Interviewer: The target is a response regulator from Actinoplanes, possibly a single domain of it, with this sequence: MADILVAENVLDLQDVLRRLFQRARHEVRVTGNGTDTLEQALEQAPDLLVMNPALPEIDGLEVCRRLRADLRTRDVPILILSVHQYPAEKDAARQAGADEYLGKPFHPAELLSRARVLLARNTG

The starting minibinder is: SGRKVRLPAQIENENGEPIYFWWEYDLETGEASPVKVESRGEPTEEDIERAKEFAKEQFKEIIEILQ

The two are predicted to dock like this:
Amino acid sequence: MADILVAENVLDLQDVLRRLFQRARHEVRVTGNGTDTLEQALEQAPDLLVMNPALPEIDGLEVCRRLRADLRTRDVPILILSVHQYPAEKDAARQAGADEYLGKPFHPAELLSRARVLLARNTG
Amino acid sequence: SGRKVRLPAQIENENGEPIYFWWEYDLETGEASPVKVESRGEPTEEDIERAKEFAKEQFKEIIEILQ
């Protein structure tokens, strides 16, 4: 069981992601903008952040940079879930500190598998 | 809980360039309808057909989660 923060502003997708990870027996917090995402992550560092990079208010890459700059959260695994997969966007996400980049549409099994790999890094 | 959902999605064209869509899914009938949003290149009919097939497969998996 892990604490997963899902930052996604499309409400139907947010609900899908919440249910997916809850069925995988994780605790899930959901946010719809960058401001709330930063606040919740800094208050209690999640075991994994799954995030839309195109969040309102503070965009997701700026969220990544701020989390990486704070000792409380700098090691939080970050999986970017995005409709935009141009090389420049993927590179910018990696440079901002994201650990994984997965496209929409996604297969639920692939998302769960990548999340599991990221969560396992903290046991080593 | 409406019986329709809209999910953002993308496919790649023959050159590996992303084409961005919204997929509108009817949770009761299982029907999916693409709504193109943006792309850096024009999608071919083959690109759109691949996107429909992928969306139908993904949609079946998502319906299982939502129900």

Designer: Every structure here, and every gain, loss or neutral effect, is a computational estimate rather than a measurement.

Interviewer: With E38F and I65P in the binder, does predicted binding go down?

Designer: Yes, it goes down, and the variant cannot be placed reliably on the target. Binder E38 has no lasting contact, but I65 rests against target L20 and P108 and hydrogen-bonds to R23 through its backbone. Proline may disrupt that helix, though the replacements aren't tested separately. The starting design remains the reference.

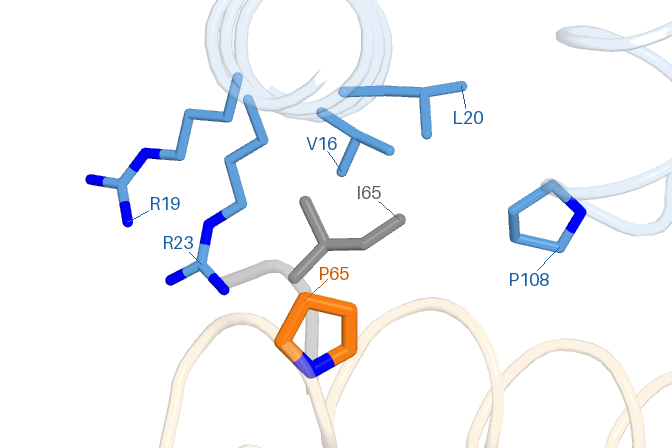
I65P overlaid on the earlier pose near target L20, R23 and P108, with the old side chain gray, the new one orange and target residues blue. Each close-up shows one of several predicted models, with close polar atoms joined by dashes; the text counts only contacts that most of the models share.

Interviewer: Verdict on P8E?

Designer: Predicted to be detrimental, with no dependable docking. P8, in the binder's first strand, sits against target L13 and V83. A charged glutamate probably suits those greasy neighbors poorly.

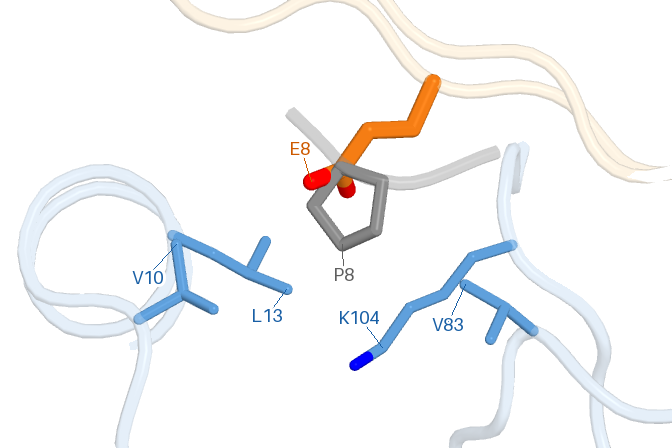
P8E overlaid on the earlier pose beside target V10, L13, V83 and K104.

Interviewer: Does I65Q hold the target more firmly than the reference does?

Designer: No, less firmly in the prediction, and its placement is uncertain. Glutamine puts a polar amide where isoleucine meets target L20 and P108, suggesting that this patch prefers a nonpolar partner.

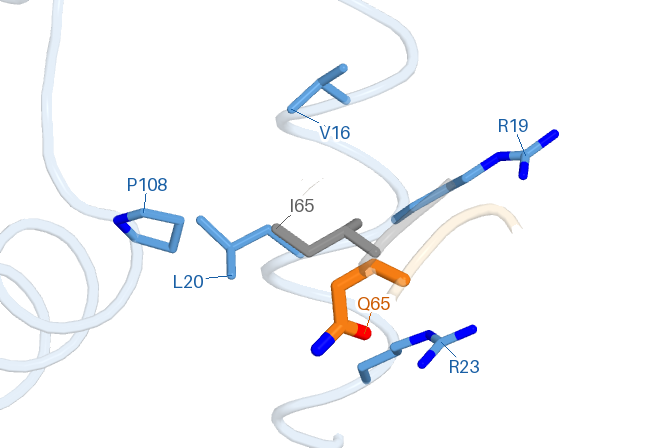
I65Q overlaid on the earlier pose near target L20, R23 and P108.

Interviewer: Do V5A and E61Q together lower predicted binding?

Designer: Yes, they lower it, and no trustworthy complex emerges. Binder V5 leans on target D12, while E61, in the helix, hydrogen-bonds to target H107 and touches P108. Trimming the valine or removing the charge could be responsible.

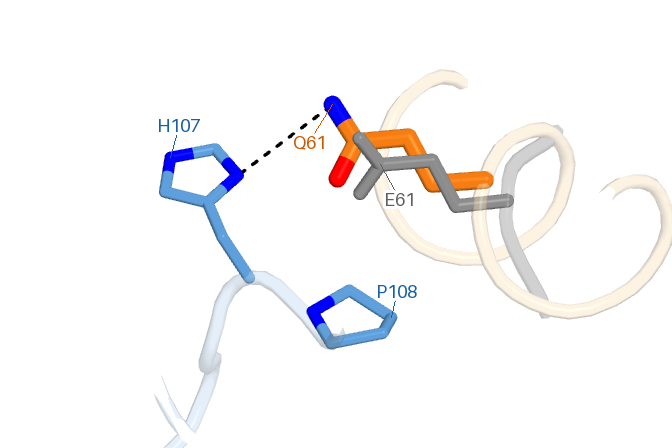
E61Q beside target H107 and P108.

Interviewer: Your verdict on A55D with Q58I?

Designer: Beneficial, as modelled, so this becomes the reference. Binder Q58 touches target P105 and hydrogen-bonds to the F106 backbone; isoleucine gives up that bond but lies along P105, F106 and H107. Binder L66 also reaches target D15. A hydrophobic side chain plausibly suits that loop of rings, though A55D, without steady contact before or after, may contribute.

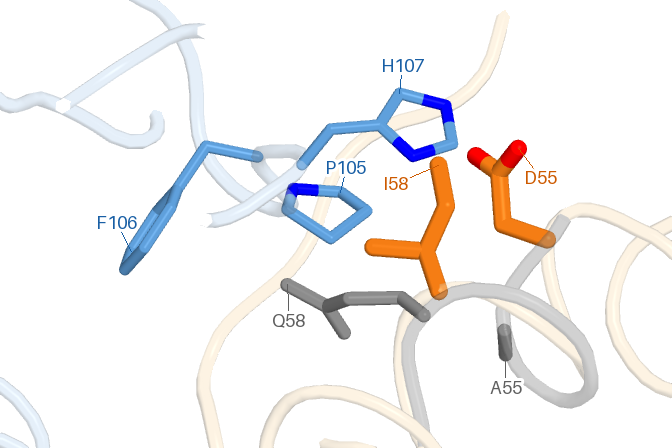
Q58I and A55D, with target P105, F106 and H107.

Interviewer: Does E61Q alone give a firmer hold than this reference?

Designer: No, a weaker one is predicted, again without a reliable arrangement. In this background, the glutamate's hydrogen bond to target H107 may help settle the binder's helix. We keep E61.

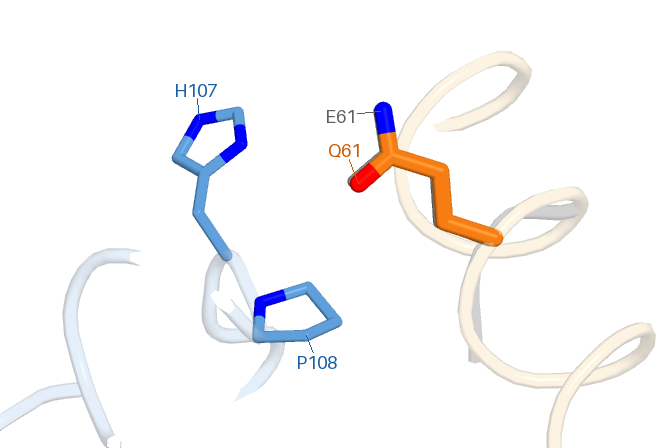
E61Q next to target H107 and P108.

Interviewer: After F54R, is binding expected to drop?

Designer: No, it is expected to rise, and F54R joins the reference. F54, in the binder's helix, has no stable contact by now, and arginine only grazes target P105. Elsewhere, binder L7 gains target D12, and P8 trades V83 for V10 and K104, while I62 loses P108 and L66 loses D15. The binder seems to shift, but these contacts don't clearly explain the gain.

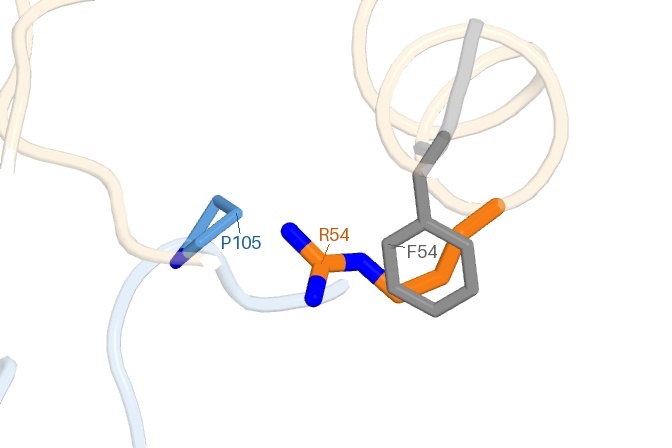
F54R near target P105.

Interviewer: And the verdict on E61Q with R54 in place?

Designer: Beneficial in this prediction, and it is carried forward. Glutamine stays against target P108 and exchanges the H107 hydrogen bond for one to the A109 backbone. The backbones of binder E64 and I65 also bond to target R23. Only F54R separates this from the previous attempt, so perhaps it positions the helix where the amide can find a partner.

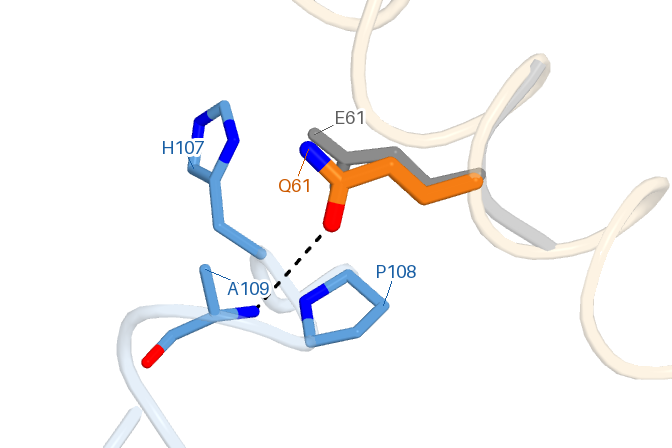
E61Q with target H107, P108 and A109.

Interviewer: Do E64A and I65V together grip the target more firmly?

Designer: No, the computed grip is far weaker. Binder residue 64 loses its backbone bond to target R23 and hardly reaches it. Valine at 65 keeps target V16, R19 and L20 but loses P108 and its own R23 bond, and binder Q61 lets go of A109. The helix end appears to loosen, though the blame can't be divided.

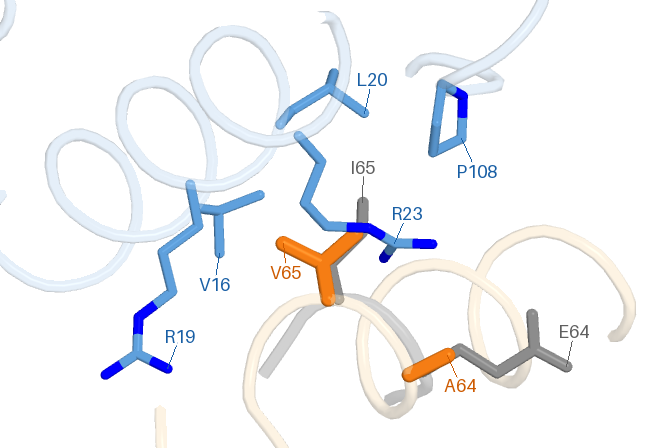
I65V and E64A, with target V16, R19, L20, R23 and P108.

Interviewer: If I65V comes with Y25L instead, does predicted binding fall?

Designer: No, it rises, making this the reference. Residue 25, in the binder's second strand, has no regular target contact either way. V65 gives up target V16 and P108 but keeps R19, L20 and the R23 backbone bond. Binder I62 regains P108, while L7 loses D12. Valine is therefore acceptable here, which casts suspicion on E64A earlier, although Y25L could be compensating.

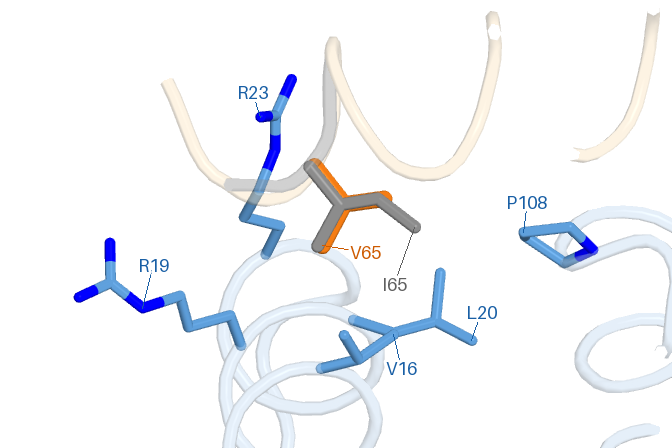
I65V among target V16, R19, L20, R23 and P108.

Interviewer: What's the verdict on I11T plus W22M?

Designer: Computed as beneficial, and both stay. Binder residue 11 makes no consistent contact before or after, and methionine only brushes target V10, which tryptophan rests against. Meanwhile, binder L7 recovers target D12 and Q10 gains a hydrogen bond to Q85. Less bulk may let the strands settle better, but neither replacement can be credited alone.

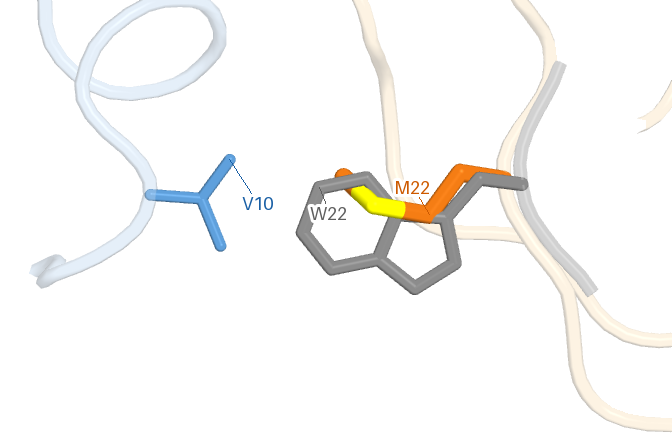
W22M beside target V10.

Interviewer: Is the target held more firmly with Q10H and Y20M?

Designer: No, less firmly, according to the prediction. Binder Q10 touches target V83 and hydrogen-bonds to Q85; histidine merely contacts Q85 and bonds to the K104 backbone instead. Methionine at 20 retains target V83 and H84 but, lacking tyrosine's hydroxyl, loses the H84 hydrogen bond. Binder L7 also leaves D12. The original polar pairings probably fit this loop better.

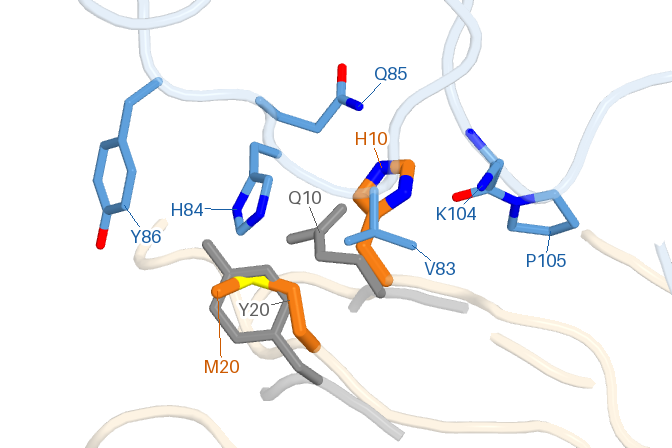
Q10H and Y20M, with target V83, H84, Q85 and K104.

Interviewer: Does K4R reduce predicted binding?

Designer: No, it stays about level, so the reference keeps K4. Both side chains are positive and only skim target D12 from the binder's first strand, so little changes.

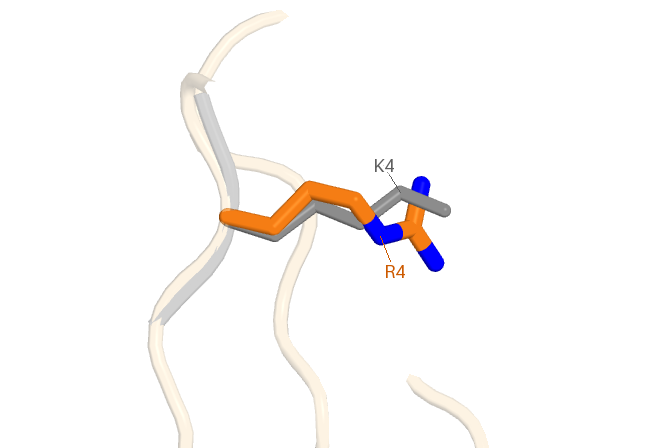
K4R, with no target residue close enough to be drawn.

Interviewer: Verdict on E12R with I62W?

Designer: Strongly detrimental, as predicted. Binder E12 hydrogen-bonds to target Y86, whereas arginine finds no steady partner. Tryptophan at 62 adds target L20 and F106 to isoleucine's V16 and P108, but the first strand rearranges: binder V5 moves from target D12 to V16, L7 loses D12, and R6 swaps its backbone bond to D12 for a salt bridge. The large ring may displace the binder, or the lost Y86 bond may matter more.

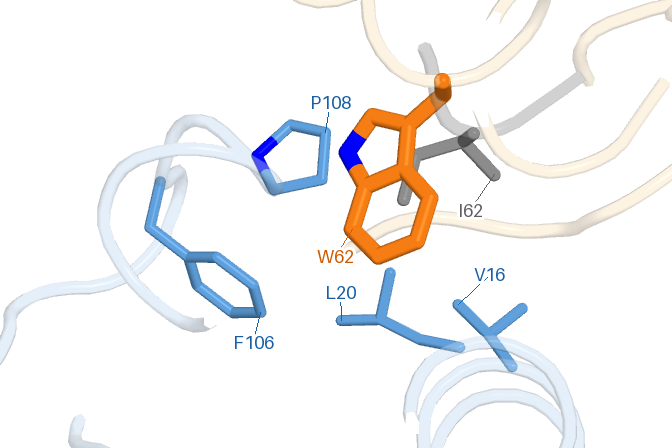
I62W among target V16, L20, F106 and P108.

Interviewer: Do P18I and I58L make for a firmer hold?

Designer: No, a much weaker one is modelled. Binder residue 18 keeps target Y86 and even adds a backbone hydrogen bond to it. Leucine at 58, however, touches P105 and P108, abandoning F106 and H107. Binder L66 gains target R19, but A9 loses P105, and the bonds from Q10 to Q85 and Q61 to A109 disappear. Isoleucine's shape may matter at 58, though P18I could share the blame.

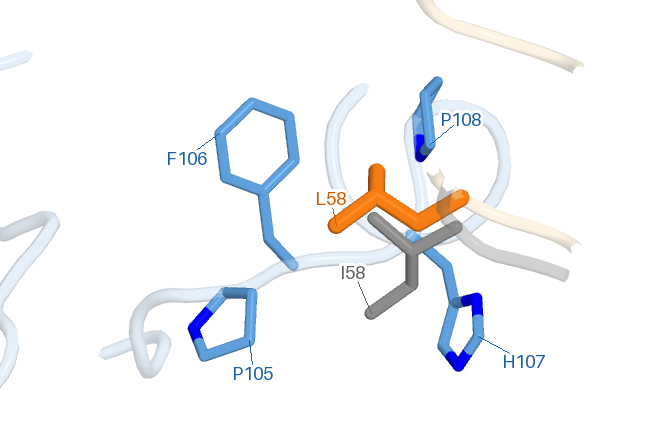
I58L beside target P105, F106, H107 and P108.

Interviewer: With P8L, does predicted binding decline?

Designer: Yes, sharply. Proline nestles against target V10, L13 and K104, while leucine meets V83 and K104. Binder L66 picks up R19, but L7 loses D12 and L13, and Q10 loses its Q85 bond. Since glutamate also fares poorly here, proline's compact, rigid ring probably matters beyond simple hydrophobicity.

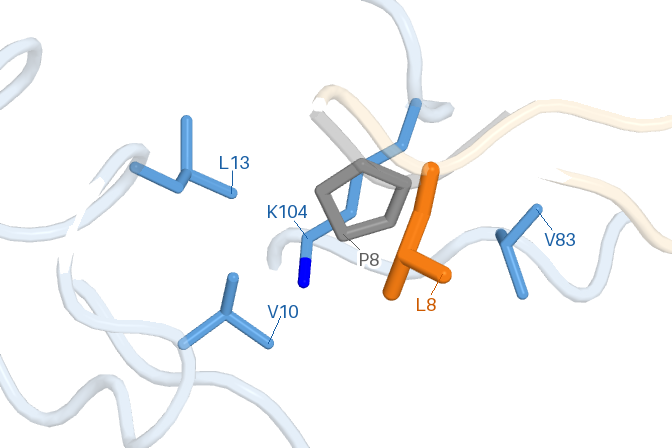
P8L with target V10, L13, V83 and K104.

Interviewer: Your verdict on V65W and L66D?

Designer: Highly detrimental in the prediction. Tryptophan keeps target L20 and the R23 backbone bond, leaves R19, and spreads onto R23, P108 and L112. Aspartate forms a salt bridge with R19 but surrenders leucine's contact with V16. Binder I62 also loses V16, and L7 loses D12. The new contacts apparently don't repay uncovering V16, though the replacements' effects can't be separated.

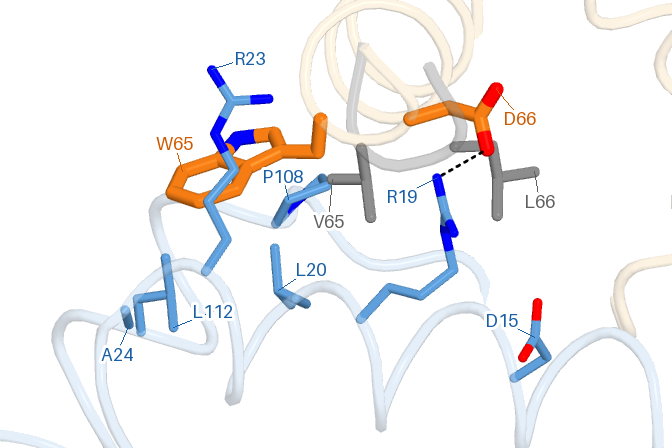
V65W and L66D, with target R19, L20, R23, P108 and L112.

Interviewer: Which design is best overall?

Designer: The one carrying I11T, W22M, Y25L, F54R, A55D, Q58I, E61Q and I65V. It is predicted to bind far better than the starting design, with a confidently modelled interface.

Its sequence is: SGRKVRLPAQTENENGEPIYFMWELDLETGEASPVKVESRGEPTEEDIERAKERDKEIFKQIIEVLQ

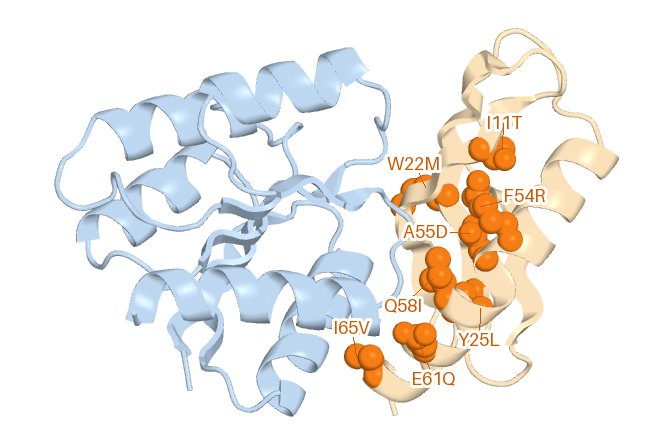
The whole final complex, with the target pale blue, the binder pale orange and side chains that differ from the start as orange spheres.

Interviewer: What does this target want from a binder?

Designer: The predictions favor moderately sized hydrophobic side chains along the binder's helix: isoleucine at 58 against target P105, F106 and H107, isoleucine at 62 and leucine at 66 covering V16, and valine or isoleucine at 65 against L20. On the strands, they favor proline at 8 beside target V10 and L13, with L7 also meeting L13.

Around these, they favor hydrogen-bonding partners: binder Q10 for target Q85, E12 for Y86, Y20 for H84, and backbone bonds from R6 to D12 and from E64 and V65 to R23. Glutamine at 61 helps only once R54 is present.

They disfavor glutamate or leucine at 8 and glutamine at 65. Less certainly, because these come in pairs, avoid proline at 65, tryptophan at 62 or 65, leucine at 58, alanine at 64 and aspartate at 66. Extra contacts at one spot can come with losses across the interface.